# Fitting an antibody to a staphylococcal nuclease homologue

How can a binder grip a surface where oily side chains lie among charged and polar ones? Covering the oily groups frees them from water, but any polar group buried along with them needs a new partner. That is the problem posed by this site on a staphylococcal nuclease homologue from Burkholderiales, where the sequence shown may be just one domain of the protein.

Target sequence: MLSATLLCLVVGISDGDTLTARCGQPGAYEQVKVRIHTIDAPERKQPFGNRSRESLSELCFQQQARIQHLDTDRYGRTVASVECRGKDVAQHQVSTGMAWENMRRDAVTP

Starting antibody Fv: VH: EVKLEESGGGLVQPGGSMKLSCVASGFSFDNYQMNWVRQSPEKGLEWVAEIINLTGIIVTYYAESVKGRFTISSDKSKRSVYLQMNNLRAEDTGIYFCSLIGKGGDYWGQGTLVTVSS VL: QAVVTQESALTTSPGETVTLTCRSSTGAITDDDVVNWVQEKPDHLFTGLIGGTYYRFPGVPARFSGSLIGDKAALTITGAQTDDEAIYFCALLYGTHWVFGGGTKLTVL

All structures and binding outcomes here are predictions, with no affinity measurements behind them. H: marks the antibody's heavy chain and L: its light chain, while residues without a prefix belong to the target. Numbering is sequential along each chain, not by an antibody scheme. Each step is compared with the working design, the best so far, and its replacements are carried forward only if it improves on that design.

## The light-chain loops and their neighbours

What happens when L:leucine 93, in CDR-L3, goes to glutamine?

Prediction: the complex is strongly destabilized. The leucine rests against Arg22 and Gln31, whereas with glutamine the model finds no reliable binding arrangement. Both target residues have hydrocarbon stems below their polar tips, and a nonpolar side chain probably suits those stems better than an amide does.

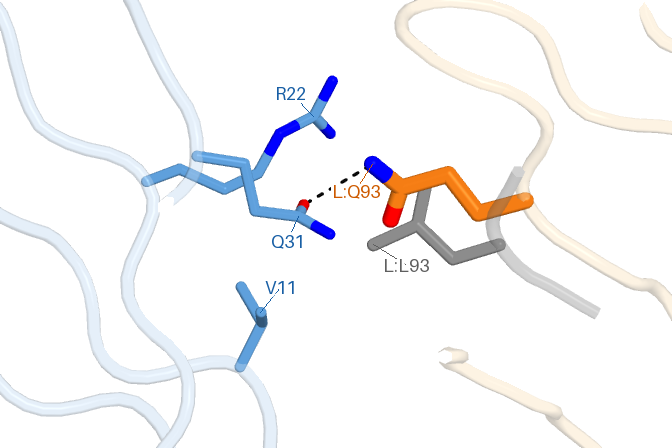
L:leucine 93 to glutamine near Val11, Arg22 and Gln31, with the old side chain gray, the new one orange and target residues blue. In every panel, a dashed line is a polar contact in that particular model; the text counts only contacts that most of the models share.

What comes of changing H:isoleucine 101 to asparagine in CDR-H3, with L:tyrosine 55 to histidine and L:phenylalanine 57 to tyrosine in CDR-L2?

Prediction: the antibody binds more tightly, and this becomes the working design. Where the isoleucine simply leans on Gln62, H:Asn101 hydrogen-bonds to it. L:His55 keeps a ring against Phe61, and L:Tyr57 grazes Gln62 as well as Phe61.

The backbones of H:Gly104 and H:Gly105 also bond to Gln62, while H:Gln33 lets go of it, H:Ile52 leaves Leu9 and H:Tyr61 leaves Arg22. Better pairing of the Gln62 amide may explain the gain, but no single replacement can take the credit.

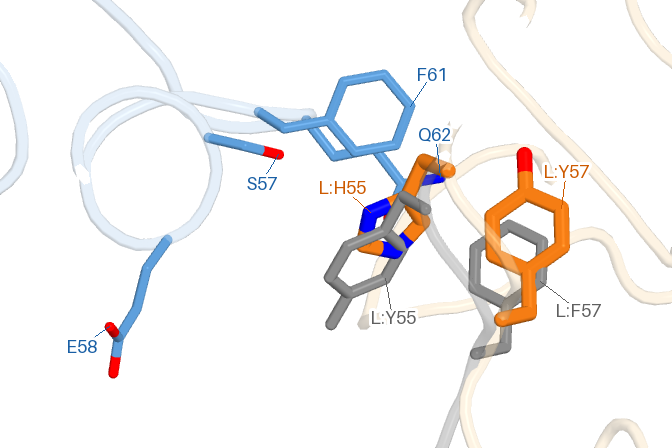
L:tyrosine 55 to histidine and L:phenylalanine 57 to tyrosine, with Ser57, Glu58, Phe61 and Gln62.

## CDR-H3 and the patch around Phe61 and Gln62

How does the design respond to H:threonine 55 to tyrosine in CDR-H2, plus H:asparagine 101 to valine, H:glycine 102 to serine and H:glycine 105 to tyrosine in CDR-H3?

Prediction: the modelled interface deteriorates severely, leaving no trustworthy structure. In the working design H:Thr55 hydrogen-bonds to Gln64, and the other three residues bond to or lie beside Gln62. Valine has no polar side chain to offer, and replacing glycines restricts how a loop bends. Either could matter, as could the added bulk.

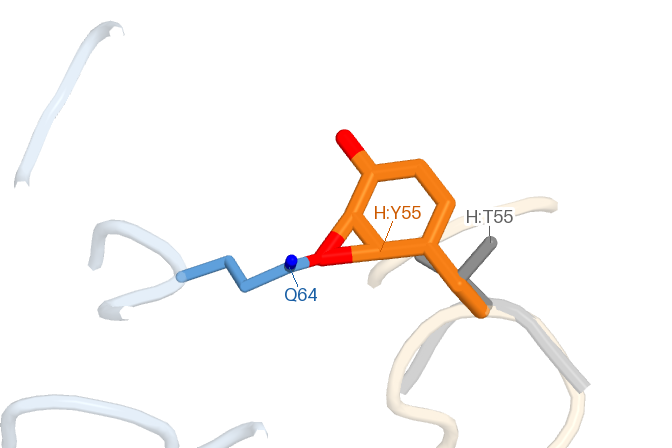
H:threonine 55 to tyrosine, shown with Gln64.

What about H:glycine 102 to isoleucine alone?

Prediction: binding is weaker. Old and new residues both only brush Gln62, but the backbone hydrogen bonds from H:Gly104 and H:Gly105 to that residue disappear. The branched side chain probably disturbs a loop shape that glycine allows.

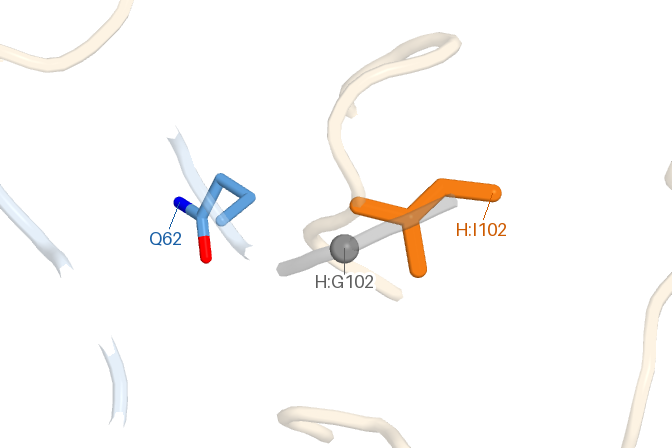
H:glycine 102 to isoleucine beside Gln62.

What follows from changing L:tyrosine 57 to valine?

Prediction: this destabilizes the complex. The tyrosine lightly touches Phe61 and Gln62, while valine makes no lasting contact with the target. New contacts elsewhere (H:Asn31 with Gln64, H:Leu54 with Cys23, and a hydrogen bond from L:Asp32 to Ser14) do not compensate. The reach of an aromatic ring seems useful at this edge.

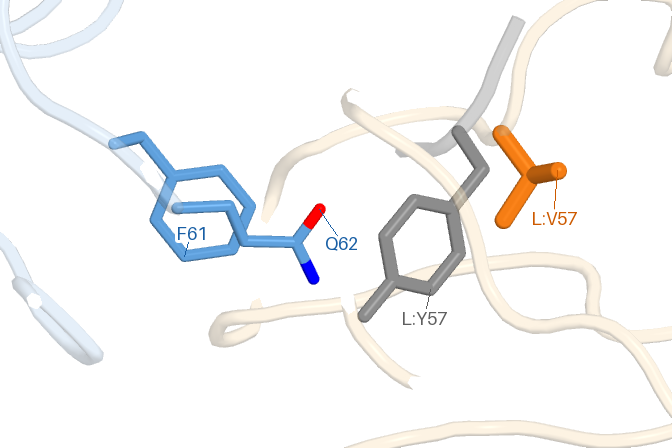
L:tyrosine 57 to valine, with Phe61 and Gln62.

What is the effect of H:glycine 104 to threonine together with L:valine 34 to leucine, L:glycine 52 to alanine and L:glycine 95 to alanine, one in each light-chain CDR?

Prediction: the antibody binds more weakly. L:Leu34 still covers Val11, L:Ala52 settles against Phe61, and the faint contact at L:95 moves from Gln31 to Arg22. H:Lys103 gains a bond to the Glu58 backbone but nears the like-charged Arg85.

Meanwhile the backbones at H:104 and H:105 release Gln62, and that of L:Asp31 releases Ser14. The larger side chains may nudge the loops out of place, though their separate effects are unknown.

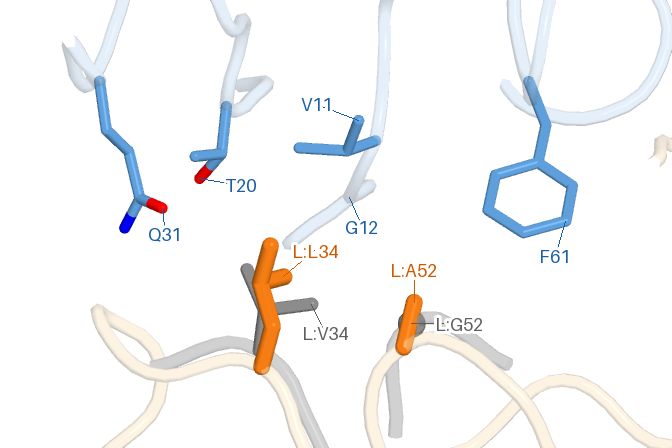
L:valine 34 to leucine and L:glycine 52 to alanine, with Val11, Gly12, Thr20, Gln31 and Phe61.

How does H:glycine 105 to tyrosine fare by itself?

Prediction: binding is essentially unchanged, so the glycine stays. The bond to Gln62 comes from the backbone, which tyrosine also supplies. The backbones of H:Gly102 and H:Lys103 add bonds to Gln62, and H:Ile57 meets Pro26, with no net benefit. This replacement alone therefore does not account for the collapse of the earlier group containing it.

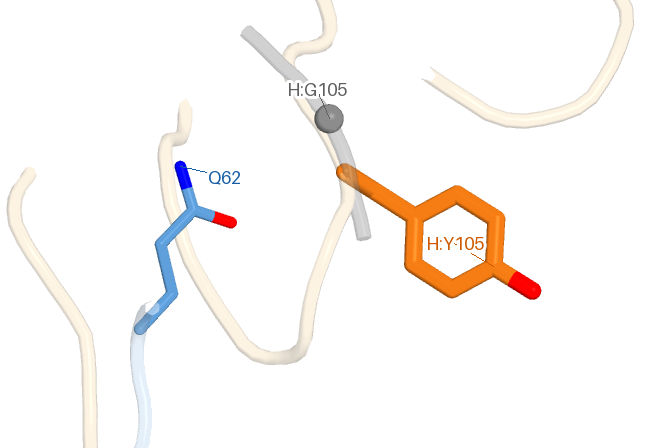
H:glycine 105 to tyrosine next to Gln62.

## The surface around Arg22

What if L:leucine 93 goes to aspartate?

Prediction: binding is far weaker, and the model cannot place the antibody with any certainty. A negative charge near Arg22 might look attractive, but aspartate is short and costly to strip of water. As glutamine fares similarly, the leucine's nonpolar fit against Arg22 and Gln31 is probably what counts.

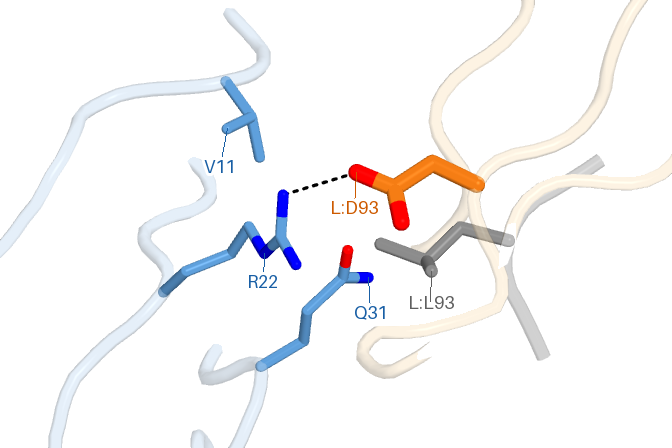
L:leucine 93 to aspartate, with Val11, Arg22 and Gln31.

Further along CDR-L3, what does L:threonine 96 to asparagine do?

Prediction: the modelled interface is about as good as before, and threonine is kept. Contact with Glu30 gives way to hydrogen bonds with Arg22 and the Tyr29 backbone. H:Ile57 gains contact with Pro26 and L:Tyr57 with Phe61, but L:Asp31 loses its backbone bond to Ser14 and L:Asp32 fits less closely against Lys33. The exchanges appear to cancel.

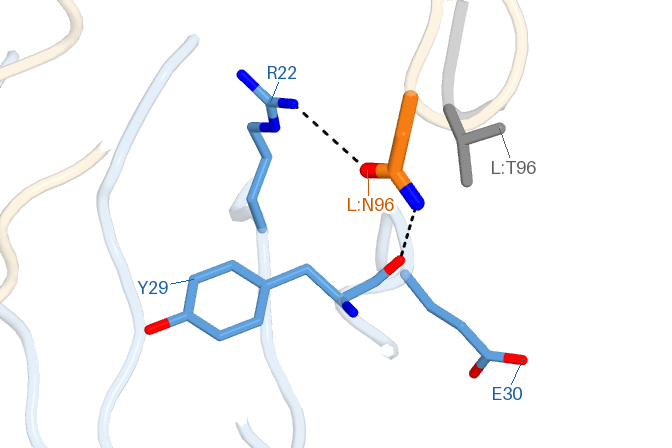
L:threonine 96 to asparagine among Arg22, Tyr29 and Glu30.

What results from H:isoleucine 57 to valine in CDR-H2, L:glycine 51 to tyrosine in the framework and L:glycine 95 to proline in CDR-L3?

Prediction: the complex is greatly destabilized, with no dependable model of the bound state. The original residues only skim Leu7, Phe61 and Gln31, respectively, so lost contacts explain little. Tyrosine may be too large for the glycine's space, or proline may distort CDR-L3, but the step cannot distinguish these possibilities.

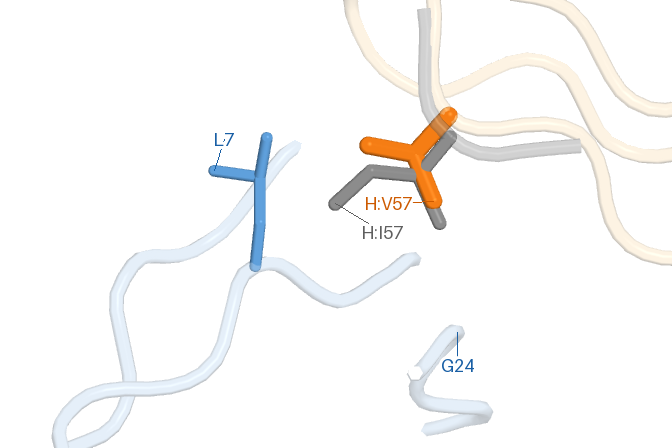
H:isoleucine 57 to valine, with Leu7 and Gly24.

What happens when H:glutamate 50, in CDR-H2, goes to glutamine?

Prediction: stability barely shifts, and the working design retains glutamate. Its salt bridge with Arg22 becomes a neutral hydrogen bond, while L:Tyr57 gains a bond to Gln62 and the L:Thr96 backbone one to Arg22. The arginine seems content with a hydrogen-bond acceptor here, charged or not.

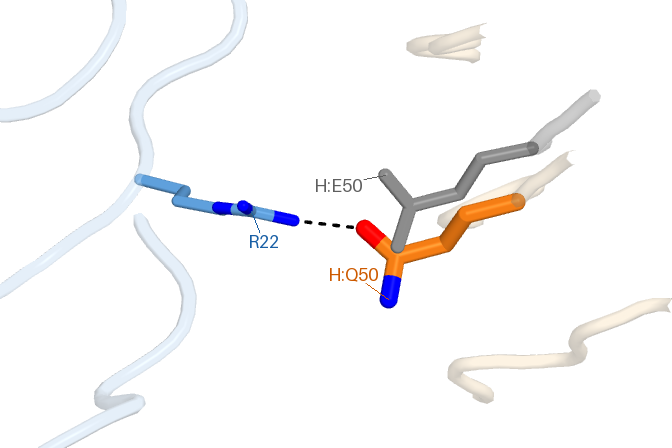
H:glutamate 50 to glutamine beside Arg22.

## CDR-H2, CDR-L2 and the rim of the site

What does H:asparagine 53 to serine do in CDR-H2?

Prediction: the modelled interface improves, and serine enters the working design. Neither residue holds a steady contact with the target. However, neighbouring H:Ile52 returns to Leu9, and the H:Thr55 backbone gains a hydrogen bond to Gln64. The effect is probably indirect, with the smaller side chain letting the loop sit better against the target's strands.

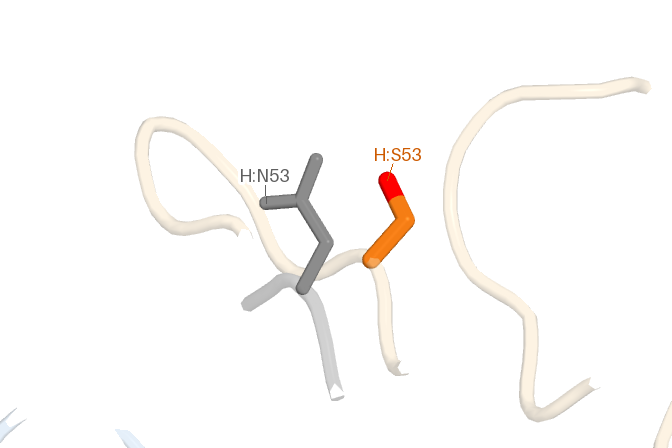
H:asparagine 53 to serine, with no target residue near enough to draw.

In the same loop, what about H:isoleucine 57 to glutamine?

Prediction: the antibody binds about equally well, so the replacement is left behind. The isoleucine now lies against Leu7, whereas glutamine just grazes Leu7 and Gly24. This nonpolar contact at the rim apparently contributes little.

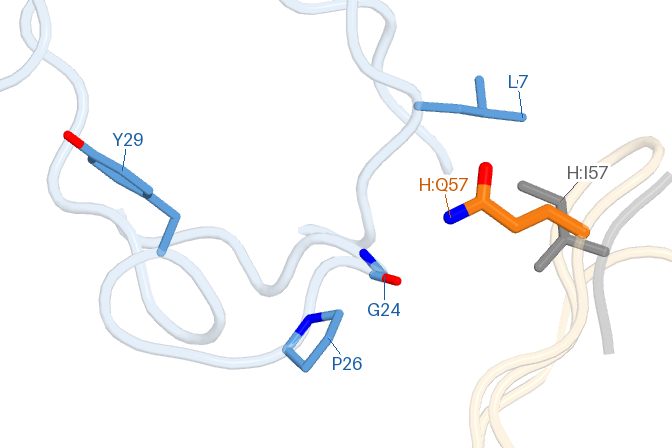
H:isoleucine 57 to glutamine, with Leu7, Gly24, Pro26 and Tyr29.

How does the complex take H:asparagine 31 to glutamine in CDR-H1, along with L:glycine 51 to tyrosine and L:glycine 52 to glutamate?

Prediction: the interface deteriorates sharply, and no credible bound arrangement emerges. H:Asn31 has only slight contact with Gln64. Both glycines lie by Phe61, and L:Gly52 also borders Val11 and Gly12, a poor setting for a charge. Both steps containing L:Tyr51 fare badly, which suggests crowding, although it is never tested alone.

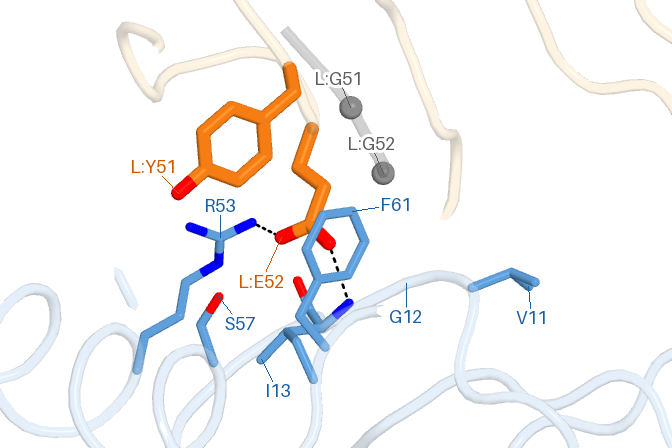
L:glycine 52 to glutamate and L:glycine 51 to tyrosine, with Val11, Gly12, Ile13, Arg53, Ser57 and Phe61.

What comes of H:serine 28 to threonine, H:isoleucine 57 to proline, H:glycine 104 to glutamine and H:aspartate 106 to glutamate, spread over the heavy-chain CDRs?

Prediction: the antibody binds much more tightly, and all four replacements are carried forward. Yet none of the new residues touches the target consistently. Position H:57 gives up Leu7, and the H:Asn101 side chain and the backbones at H:104 and H:105 lose their bonds to Gln62.

In exchange, H:Gln33 bonds to Gln62 again, H:Tyr61 to Glu30 and H:Lys103 to the Glu58 backbone. The loops may be reseated, perhaps stiffened by proline, but the contacts explain neither the size of the gain nor which replacement drives it.

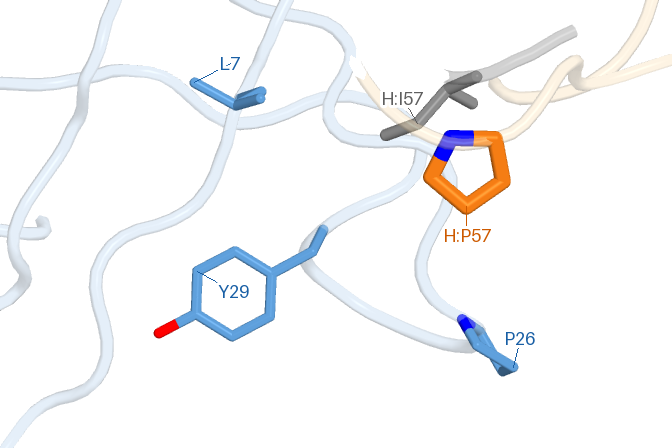
H:isoleucine 57 to proline, with Leu7, Pro26 and Tyr29.

What happens with H:glutamine 33 to asparagine in CDR-H1 and H:isoleucine 52 to leucine in CDR-H2, plus L:tyrosine 54 to valine and L:histidine 55 to asparagine in CDR-L2?

Prediction: the complex is substantially destabilized. The shorter H:Asn33 keeps Leu9 but loses the bond to Gln62, and H:Leu52 only skims Leu9 and Arg22. L:Tyr54 lies against Arg44 and Arg53 and hydrogen-bonds to Arg44, whereas valine scarcely reaches either.

L:Asn55 preserves the histidine's contacts with Ser57 and Phe61 and adds a bond to Arg53. Elsewhere, H:Tyr61 swaps Glu30 for Arg22, and L:Asp31 gains a salt bridge with Lys33 while loosening from Ser14. The combined loss of reach and fit probably outweighs these gains.

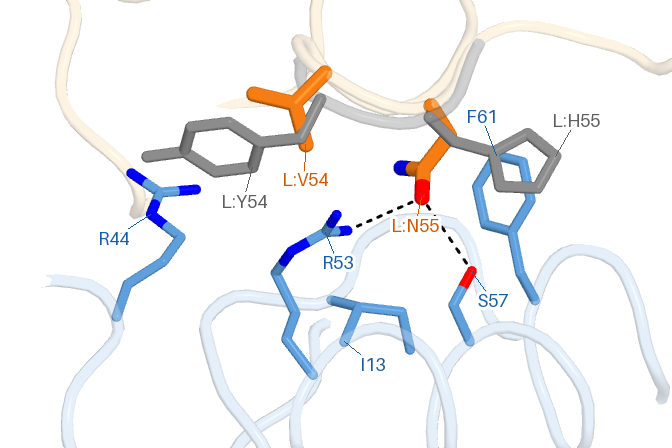
L:histidine 55 to asparagine and L:tyrosine 54 to valine, with Ile13, Arg44, Arg53, Ser57 and Phe61.

## The interface as a whole

The best design overall carries H:Thr28, H:Ser53, H:Pro57, H:Asn101, H:Gln104, H:Glu106, L:His55 and L:Tyr57. It is predicted to bind far more tightly than the starting antibody, and its interface is modelled with confidence.

Best design: VH: EVKLEESGGGLVQPGGSMKLSCVASGFTFDNYQMNWVRQSPEKGLEWVAEIISLTGPIVTYYAESVKGRFTISSDKSKRSVYLQMNNLRAEDTGIYFCSLNGKQGEYWGQGTLVTVSS VL: QAVVTQESALTTSPGETVTLTCRSSTGAITDDDVVNWVQEKPDHLFTGLIGGTYHRYPGVPARFSGSLIGDKAALTITGAQTDDEAIYFCALLYGTHWVFGGGTKLTVL

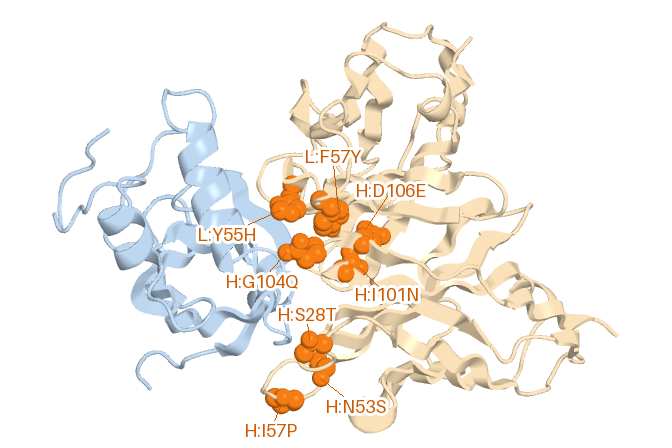
The whole final complex, with the target pale blue, the antibody pale orange and side chains that differ from the start as orange spheres.

What does this target want from a binder? The predictions favor a nonpolar leucine at L:93 against Arg22 and Gln31, and an aromatic ring at L:57 beside Phe61. The best model also covers Leu9 with H:Ile52 and H:Leu54, covers Val11 with L:Val34, and sets rings at L:54 and L:55 against the two arginines, Arg44 and Arg53, and Phe61, respectively, though these positions are not tested singly.

Around these sit polar partners: H:Gln33 and the H:Asn101 backbone for Gln62, H:Thr55 for Gln64, an acceptor at H:50 for Arg22, H:Tyr61 for Glu30, H:Lys103 for Glu58, L:Asp31 for Ser14 and L:Asp32 for Lys33. Loop shape appears to matter too, with serine preferred to asparagine at H:53 and glycine to isoleucine at H:102.

The predictions argue against polar side chains at L:93, valine at L:57 and, less certainly, bulk or charge at L:51 and L:52. Extra hydrogen bonds alone do not reliably improve predicted binding.